# Reading substitutions in a minibinder against an FeS cluster biogenesis protein

Target sequence: MSNETRDQAAERARALPEADRLSLTEAAATHIGGLMKNEPSALGLRVGVKKSGCSGFGYVMDFARDIEQDDYAFDCDGLFLICDAESFPMLKGSTLDYVVNGLSRLLQFKNPNVVDSCGCGESFTVKETSPAHV

Starting binder sequence: SYYYEIKVVGVPQPDGRYRFYIFLNEEENGQPEAALTDFVVENEEEFREYLEEFGQFFSEEDIEEMLRFFREVRREERRMEMRIRRR

Predicted starting complex, target first:
């Protein structure tokens, strides 16, 4: 194990407010369940953000092979989304969805805090509250 | 739209087919998207067909590089991965 176990990361995630936790749509959960059967060595699906030079942040996704220090592991009925502590503030409350476009089948993030911020459409910013309704 | 980093994982299957995962990740410049697609193919022709259906996401150069990777996976018959990074 690198720094921590998945159980430790899951305990950390359970301490978060429920509204801040990462989650899956029903479609995504079905698809990820299939993925995990084909990748039994993976601990879950790692999700995060990386800084983009022009525009803020872009998403990243990979299989998790280990747990890093201070990772969160979101237990979605036995399927885990694993997120590092630096990425989490930008992703909190996000839902991972499974989207079909023609023959393409993609897992994609739905981040409820993303607003249109850039005329190029290449980045996002996140807000913790919506000014229009709250 | 284009992706900053493409990671491709190829996994030979016991039945003689090949499972592939394609991770479409942004690192510096591009869409604020991260996506994963996966599929199983029997041969290079099927692999090319799947890649071409993502044509708006992959350049012809990317497709050719991934086709070379398919041939390596078939030749080596083991789990392999590759990365393409674009700006």
């Amino acid at each position: 194990m690198s720094n921590e176990t998945r159980d430790q990361a899951a305990e950390r995630a359970r301490a978060l407010p429920e509204a801040d936790r990462l989650s899956l749509t029903e479609a995504a959960a079905t698809h990820i369940g299939g993925l995990m059967k084909n990748e039994p060595s993976a601990l879950g699906l790692r999700v995060g953000v990386k800084k983009s030079g022009c525009s803020g942040f872009g998403y990243v996704m990979d299989f998790a092979r280990d747990i890093e220090q201070d990772d969160y592991a979101f237990d979605c009925d036995g399927l885990f989304l694993i997120c590092d502590a630096e990425s989490f503030p930008m992703l909190k409350g996000s839902t991972l969805d499974y989207v079909v476009n023609g023959l393409s089948r993609l897992l994609q993030f739905k981040n409820p805090n993303v607003v249109d911020s850039c005329g190029c459409g290449e980045s996002f910013t996140v807000k913790e509250t919506s000014p229009a309704h709250v | 739209s284009y992706y900053y980093e493409i990671k491709v994982v190829g996994v030979p299957q016991p039945d003689g087919r090949y499972r592939f995962y394609i991770f479409l990740n942004e690192e510096e410049n591009g869409q604020p998207e991260a996506a994963l697609t996966d599929f199983v193919v029997e041969n290079e022709e099927e692999f090319r067909e799947y890649l071409e259906e993502f044509g708006q996401f992959f350049s012809e150069e990317d497709i050719e590089e991934m086709l070379r990777f398919f041939r390596e996976v078939r030749r080596e018959e083991r789990r392999m991965e590759m990365r393409i990074r674009r700006r």

The target is an FeS cluster biogenesis domain-containing protein from Chromatiales. Its site includes strands around Tyr59 to Phe63 and Ser104 to Phe109, and a helix bearing His31, Leu35 and Asn38. The 87-residue binder meets it with three strands, a helix and a loop.

All structures and outcomes here are model predictions, and none has been tested in an experiment. Each mutant carries substitutions in the binder and is compared with the baseline, the best design up to that point.

## 1. Positions 26 and 33

Problem: Glu26, on the binder's second strand, has no stable partner, and Glu33, on its third, grazes target Tyr59. What happens with tyrosine in place of Glu26 and alanine in place of Glu33?

Solution: The pair is predicted to be beneficial and becomes the baseline. Tyr26 brushes target Gln108, while Ala33 still grazes target Tyr59. The new contact or the reduced negative charge may help, but neither substitution can be credited alone.

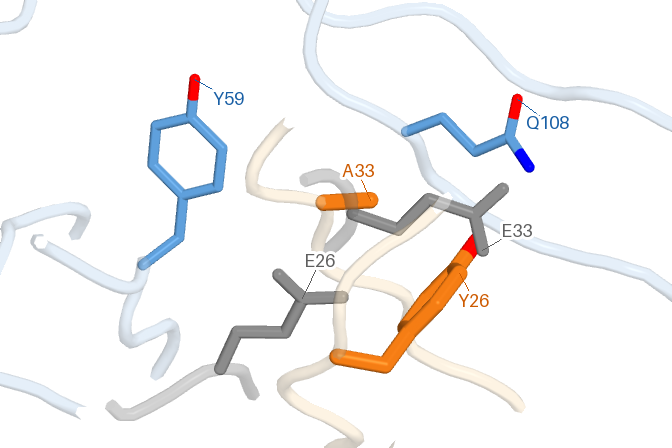
Tyrosine in place of Glu26 and alanine in place of Glu33, with old side chains gray, new ones orange, and target Tyr59 and Gln108 blue. The close-ups each come from a single predicted structure, whose polar contacts are dashed; the text goes by what most predictions agree on, which may be fewer bonds.

## 2. Position 19

Problem: Arg19, on the second strand, rests against target Asn38. How does glutamine in place of Arg19 fare?

Solution: It is computed to be unfavorable and is dropped. Gln19 hydrogen-bonds to target Asn38, which apparently does not repay the loss of arginine's long side chain or charge.

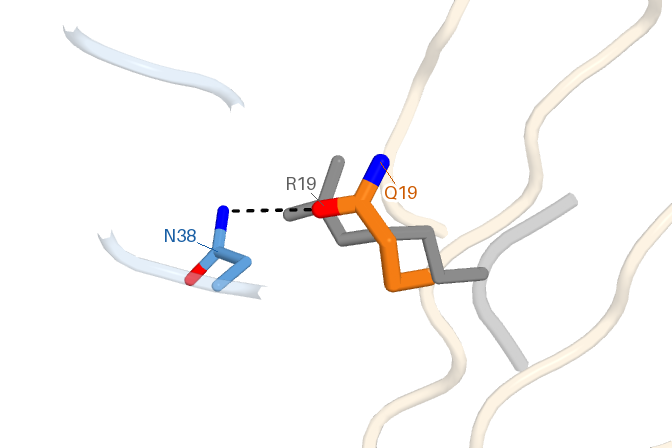
Glutamine in place of Arg19, beside target Asn38.

## 3. Positions 25 and 35

Problem: Asn25, on the second strand, hydrogen-bonds to the backbone of target Tyr59, and Ala35, on the third, touches target Leu106. What follows from phenylalanine in place of Asn25 and tyrosine in place of Ala35?

Solution: The mutant is predicted to be neutral, so the baseline stays. Phe25 lies against target Tyr59, Val60 and Met61, and Tyr35 against target Arg105 and Leu106. Losing the asparagine's hydrogen bond and some packing elsewhere may offset these gains.

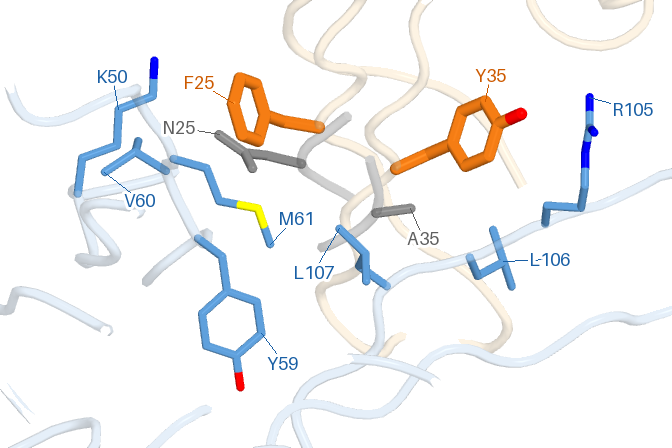
Phenylalanine in place of Asn25 and tyrosine in place of Ala35, with target Tyr59 to Met61 and Arg105 to Leu107.

## 4. Position 11

Problem: Val11, on the first strand, only skims target Glu39. Does alanine in place of Val11 matter?

Solution: The change is computed to be neutral and is not kept. Ala11 has no lasting target contact, suggesting that valine's light touch contributes little.

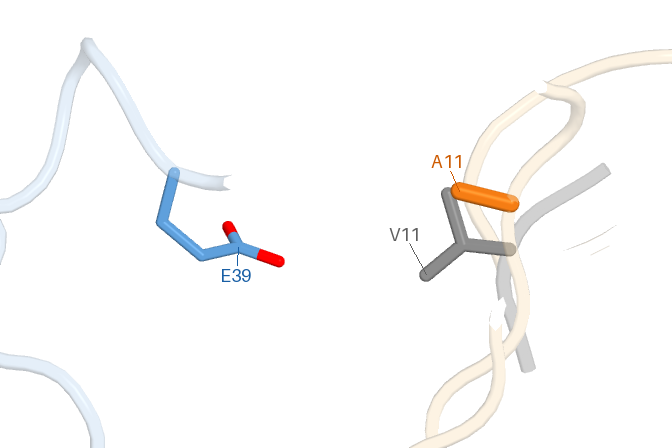
Alanine in place of Val11, near target Glu39.

## 5. Position 25

Problem: The baseline still has Asn25, hydrogen-bonded to the backbone of target Tyr59. What does serine in place of Asn25 do?

Solution: Predicted to be strongly beneficial, this mutant becomes the baseline. Ser25 bonds to the backbone of the same target residue, perhaps with better geometry given its shorter reach. Simple relief of crowding is less convincing, since mutant 3 accommodates phenylalanine here.

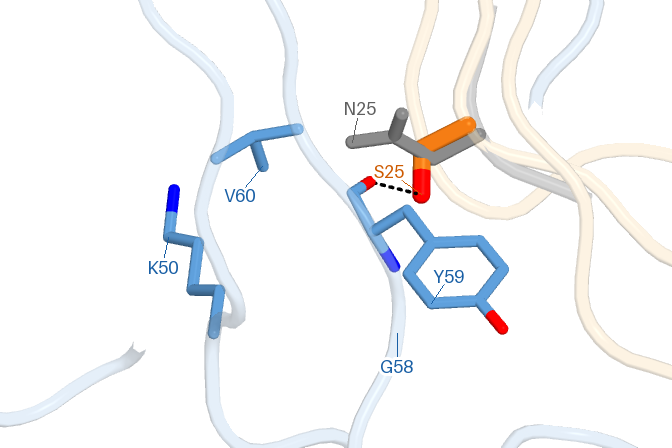
Serine in place of Asn25, with target Gly58, Tyr59 and Val60.

## 6. Position 87

Problem: Arg87, at the binder's C-terminus, makes no persistent target contact. What is the effect of lysine in place of Arg87?

Solution: It is predicted to be neutral, and the baseline stands. Lys87 keeps the positive charge and likewise finds no partner.

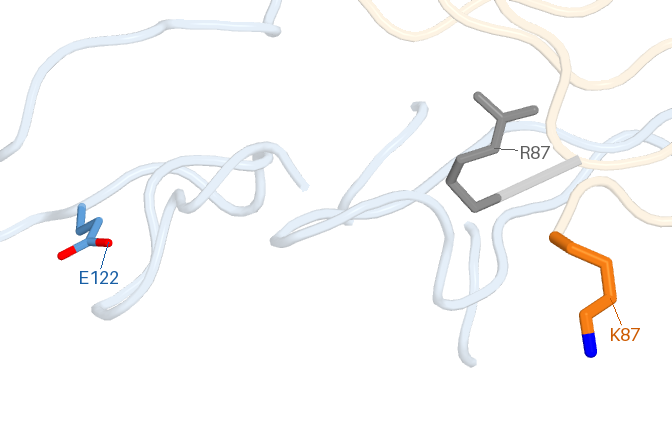
Lysine in place of Arg87, with target Glu122.

## 7. Positions 27 and 87

Problem: Glu27, on the second strand, brushes target Glu122, while Arg87 has no partner. What about glutamine in place of Glu27 together with lysine in place of Arg87?

Solution: The pair is computed to be neutral and is left behind. The binder shifts, and neither new residue holds a target contact. Any repulsion between the two glutamates seems unimportant.

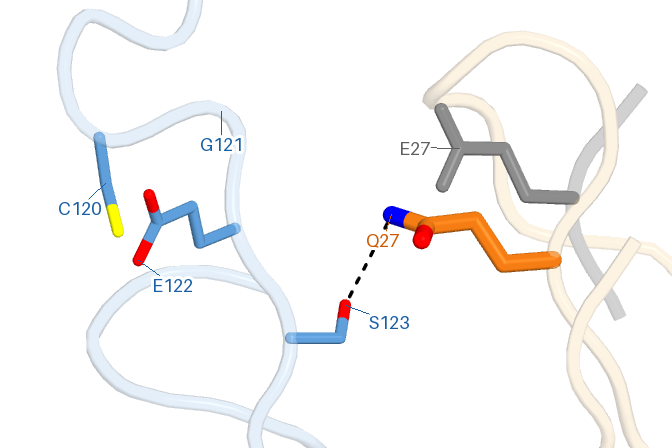
Glutamine in place of Glu27, with target Cys120 to Ser123.

## 8. Position 4

Problem: Tyr4, in a loop near the binder's N-terminus, just reaches target Ser52. How does glutamine in place of Tyr4 compare?

Solution: It is computed to be favorable and is carried forward. As the binder resettles, Gln4 hydrogen-bonds to target Ser52 and binder Gln31 meets target Val114. A flexible amide may suit the small hydroxyl partner better than a bulky ring does.

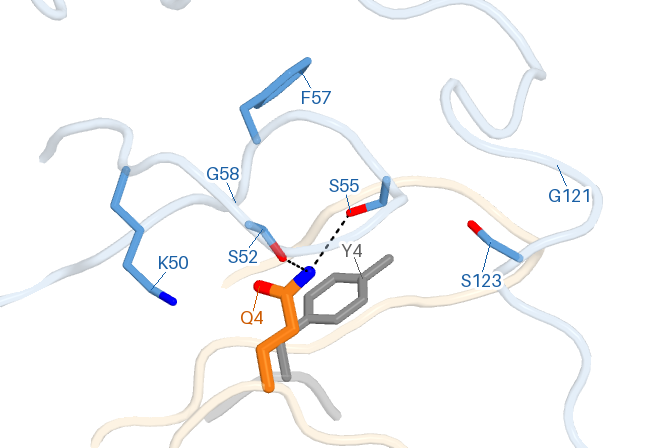
Glutamine in place of Tyr4, with target Lys50, Ser52 and Phe57.

## 9. Position 50

Problem: Tyr50, on the binder's first helix, lightly touches target Arg105. What comes of methionine in place of Tyr50?

Solution: The substitution is predicted to be deleterious, so tyrosine stays. Met50 has no stable target contact, and binder Phe57 and Gln31 lose their packing against target Leu106 and Val114, respectively. The ring may help position other interface residues.

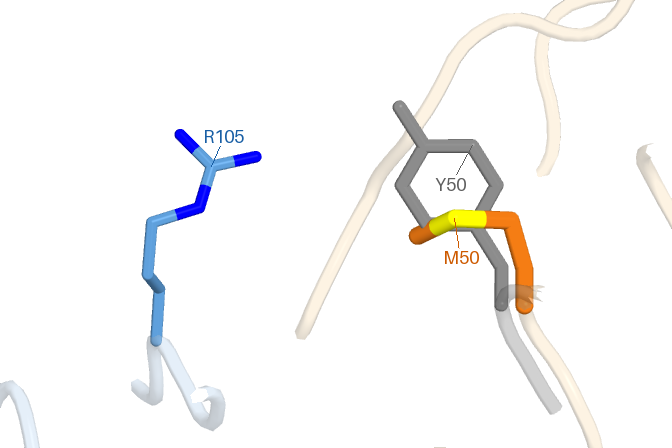
Methionine in place of Tyr50, near target Arg105.

## 10. Position 79

Problem: Arg79, in a binder loop, forms a salt bridge with target Glu39 and lies near the like-charged target Arg65. What happens with lysine in place of Arg79?

Solution: This is computed to be strongly unfavorable and is rejected. Lys79 keeps both charged neighbours, but the binder moves and loses packing against target Val114 and Leu106. Charge alone seems insufficient; arginine's broad guanidinium group may set the geometry.

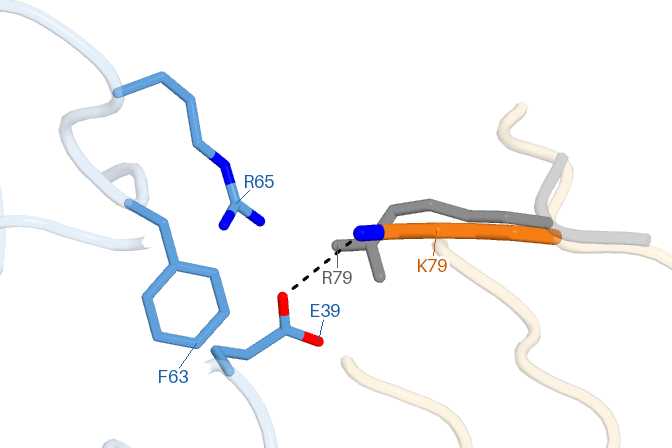
Lysine in place of Arg79, with target Glu39, Phe63 and Arg65.

## 11. Position 36

Problem: Leu36, on the third strand, nestles against target Leu107, and their backbones share a hydrogen bond. How does threonine in place of Leu36 fare?

Solution: It is predicted to be severely deleterious, and leucine stays. The mutant cannot be placed reliably on the target, so its contacts are unknown. A shorter, more polar side chain plausibly removes hydrophobic support where the strands pair.

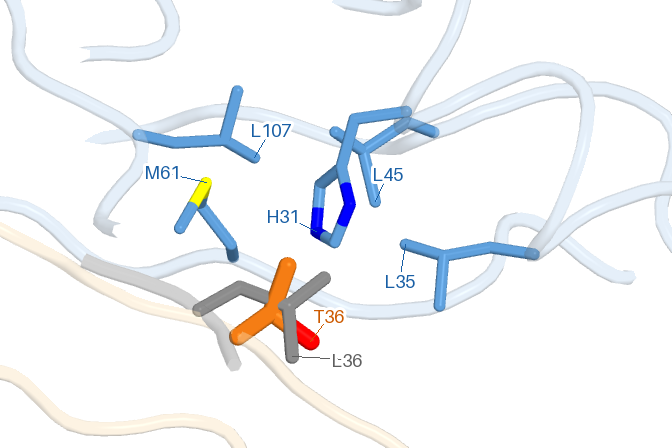
Threonine in place of Leu36, with target Leu35, Leu45, Met61 and Leu107.

## 12. Positions 19 and 34

Problem: Arg19 contacts target Asn38, and Ala34, on the third strand, fits against target Tyr59, Val60 and Met61. What results from methionine in place of Arg19 and isoleucine in place of Ala34?

Solution: Together they are computed to be highly unfavorable and are discarded. Both keep their partners, but the binder shifts and its Thr37 loses a hydrogen bond to the backbone of target Arg105. Crowding by isoleucine, the missing arginine, or both could be responsible.

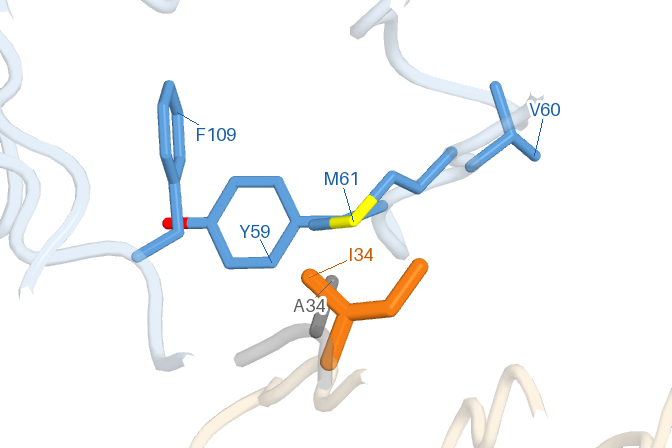
Isoleucine in place of Ala34, with target Tyr59, Val60, Met61 and Phe109.

## 13. Position 27

Problem: In the current baseline, Glu27 has no regular target partner. Does aspartate in place of Glu27 change anything?

Solution: The prediction is neutral, leaving the baseline as it is. Asp27 is equally unengaged, so side-chain length probably matters little here.

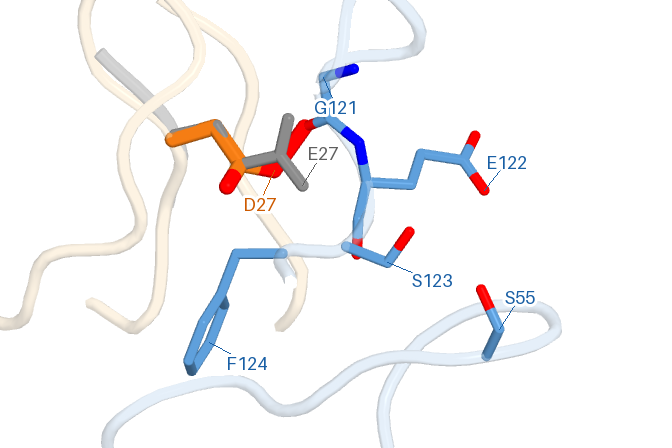
Aspartate in place of Glu27, with target Ser55 and Gly121 to Phe124.

## 14. Position 26

Problem: Tyr26 makes glancing contact with target Gln108. What does histidine in place of Tyr26 do?

Solution: It is predicted to be strongly deleterious and is not adopted. His26 loses the contact, the binder moves, and its Ala34 parts from target Tyr59 and Met61. The longer tyrosine may help keep the neighbouring strand seated.

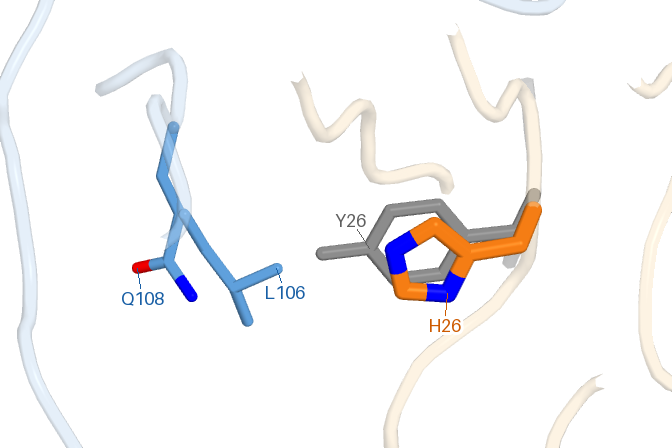
Histidine in place of Tyr26, with target Leu106 and Gln108.

## 15. Position 32

Problem: Pro32, on the third strand, lies against target Phe57 and Tyr59. How does isoleucine in place of Pro32 compare?

Solution: Computed to be very unfavorable, the mutant is set aside. In a shifted complex, Ile32 touches target Gly58 and Tyr59 but no longer target Phe57. Proline's compact ring may fit the aromatic pair better while also constraining the backbone.

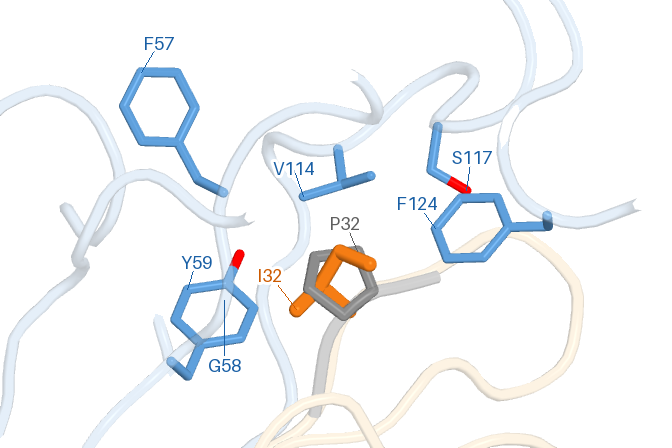
Isoleucine in place of Pro32, with target Phe57, Gly58 and Tyr59.

## 16. Position 53

Problem: Glu53, on the first helix, touches target Leu103 and forms a salt bridge with target Arg105. What follows from arginine in place of Glu53?

Solution: The reversal is predicted to be deleterious, so glutamate remains. The binder shifts, and Arg53 only skims target Ser104. The likely cost is trading a salt bridge for a positive charge near the target's arginine.

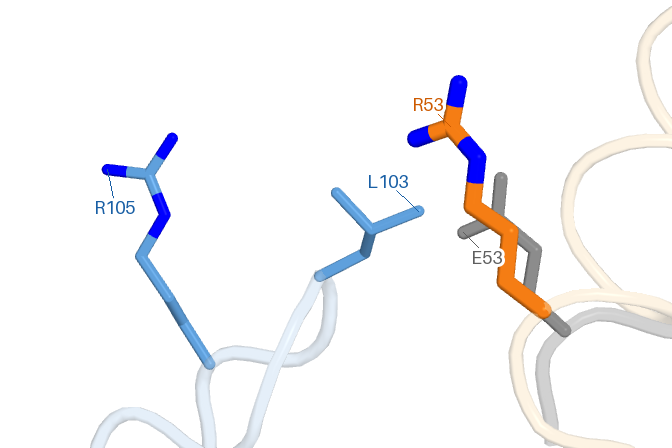
Arginine in place of Glu53, with target Leu103 and Arg105.

## 17. Position 54

Problem: Phe54, on the same helix, presses against target Ser104 and Leu106. What is the effect of leucine in place of Phe54?

Solution: It is predicted to be beneficial and gives a new baseline. Leu54 only grazes those partners. Elsewhere, binder Gln4 loses its bond to target Ser52, while binder Tyr3 gains packing against target Lys50 and Val60 and a backbone hydrogen bond with target Phe57. The benefit may be indirect, as the local contacts do not explain it.

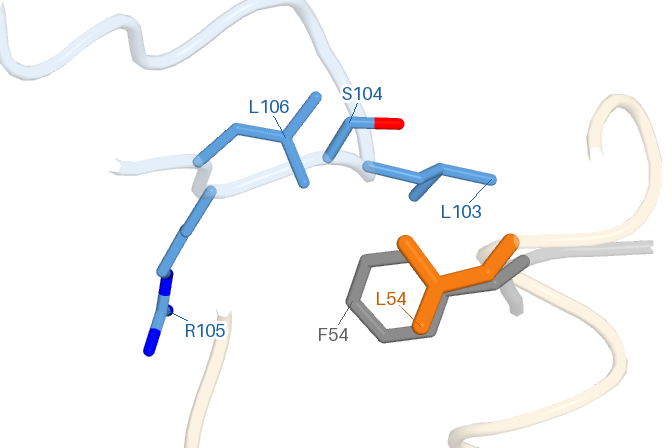
Leucine in place of Phe54, with target Leu103 to Leu106.

## 18. Positions 7 and 35

Problem: Lys7, on the first strand, forms a salt bridge with target Asp62, and Ala35 touches target Leu106. What happens with histidine in place of Lys7 and arginine in place of Ala35?

Solution: The pair is computed to be strongly unfavorable and is dropped. No reliable arrangement of the complex emerges. Histidine may forfeit the salt bridge, and arginine may be repelled by target Arg105, but their effects cannot be separated.

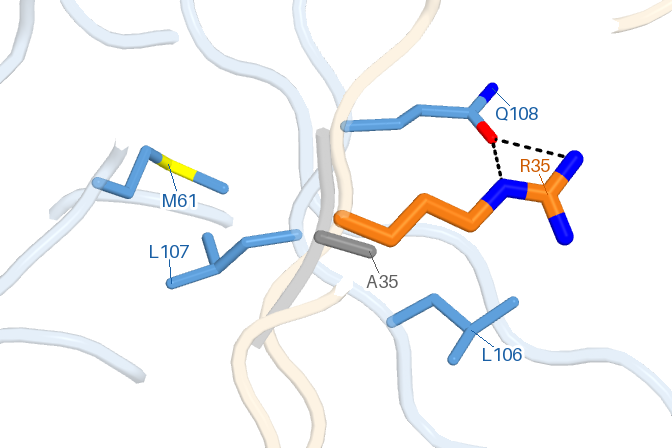
Arginine in place of Ala35, with target Met61 and Leu106 to Gln108.

## 19. Positions 7 and 11

Problem: Lys7 pairs with target Asp62, and Val11 skims target Glu39. What comes of glycine in place of Lys7 and aspartate in place of Val11?

Solution: This mutant is predicted to be highly deleterious, and the baseline holds. Gly7 loses the salt bridge, Asp11 brings negative charge near target Glu39, and binder Tyr3 loses its contacts. Either substitution could contribute, and a new salt bridge from binder Glu5 to target Lys50 does not compensate.

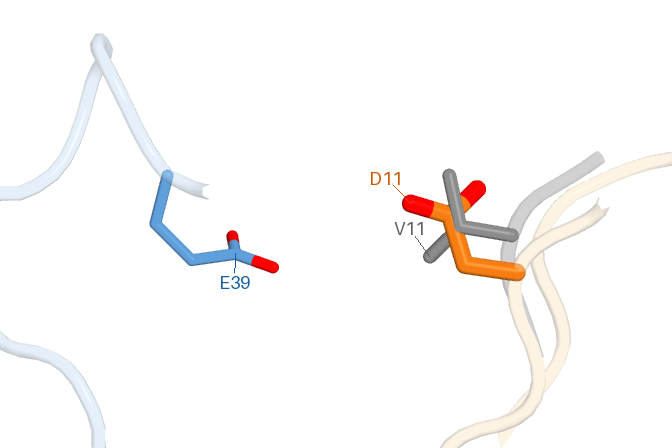
Aspartate in place of Val11, beside target Glu39.

## What this target wants from a binder

The best design overall is mutant 17: SYYQEIKVVGVPQPDGRYRFYIFLSYEENGQPAAALTDFVVENEEEFREYLEELGQFFSEEDIEEMLRFFREVRREERRMEMRIRRR

Computed to be far more favorable than the start, it carries glutamine in place of Tyr4, serine in place of Asn25, tyrosine in place of Glu26, alanine in place of Glu33 and leucine in place of Phe54.

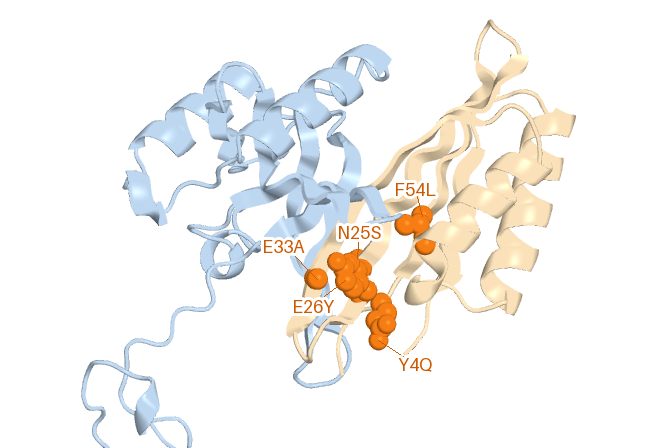
The final complex, with the target pale blue, the binder pale orange and side chains that differ from the start as orange spheres.

The predictions favor a binder strand that pairs with the target's backbone, with small Ala34 bonded to target Phe109 and hydrophobic Leu36 to target Leu107, while binder Pro32 meets target Phe57 and Tyr59. On the adjacent binder strand, they favor serine at 25 for the backbone of target Tyr59, and tyrosine at 26, which ends up hydrogen-bonded to target Gln108. Binder Tyr21 and Phe23 supply aromatic packing around target Phe63, though neither is varied. On the helix, tyrosine is preferred at 50 and leucine at 54.

Among polar positions, the predictions favor glutamine at 4, arginine at 19 and 79 facing target Asn38 and Glu39, glutamate at 53 near target Leu103 and Arg105, and probably lysine at 7 opposite target Asp62. Binder positions 27 and 87 tolerate the conservative changes tried.

The predictions argue against threonine at 36, isoleucine at 32, histidine at 26, positive charge at 53 and even lysine at 79. Extra bulk at 34, arginine at 35 and an acid at 11 also look risky, although each appears only alongside another substitution.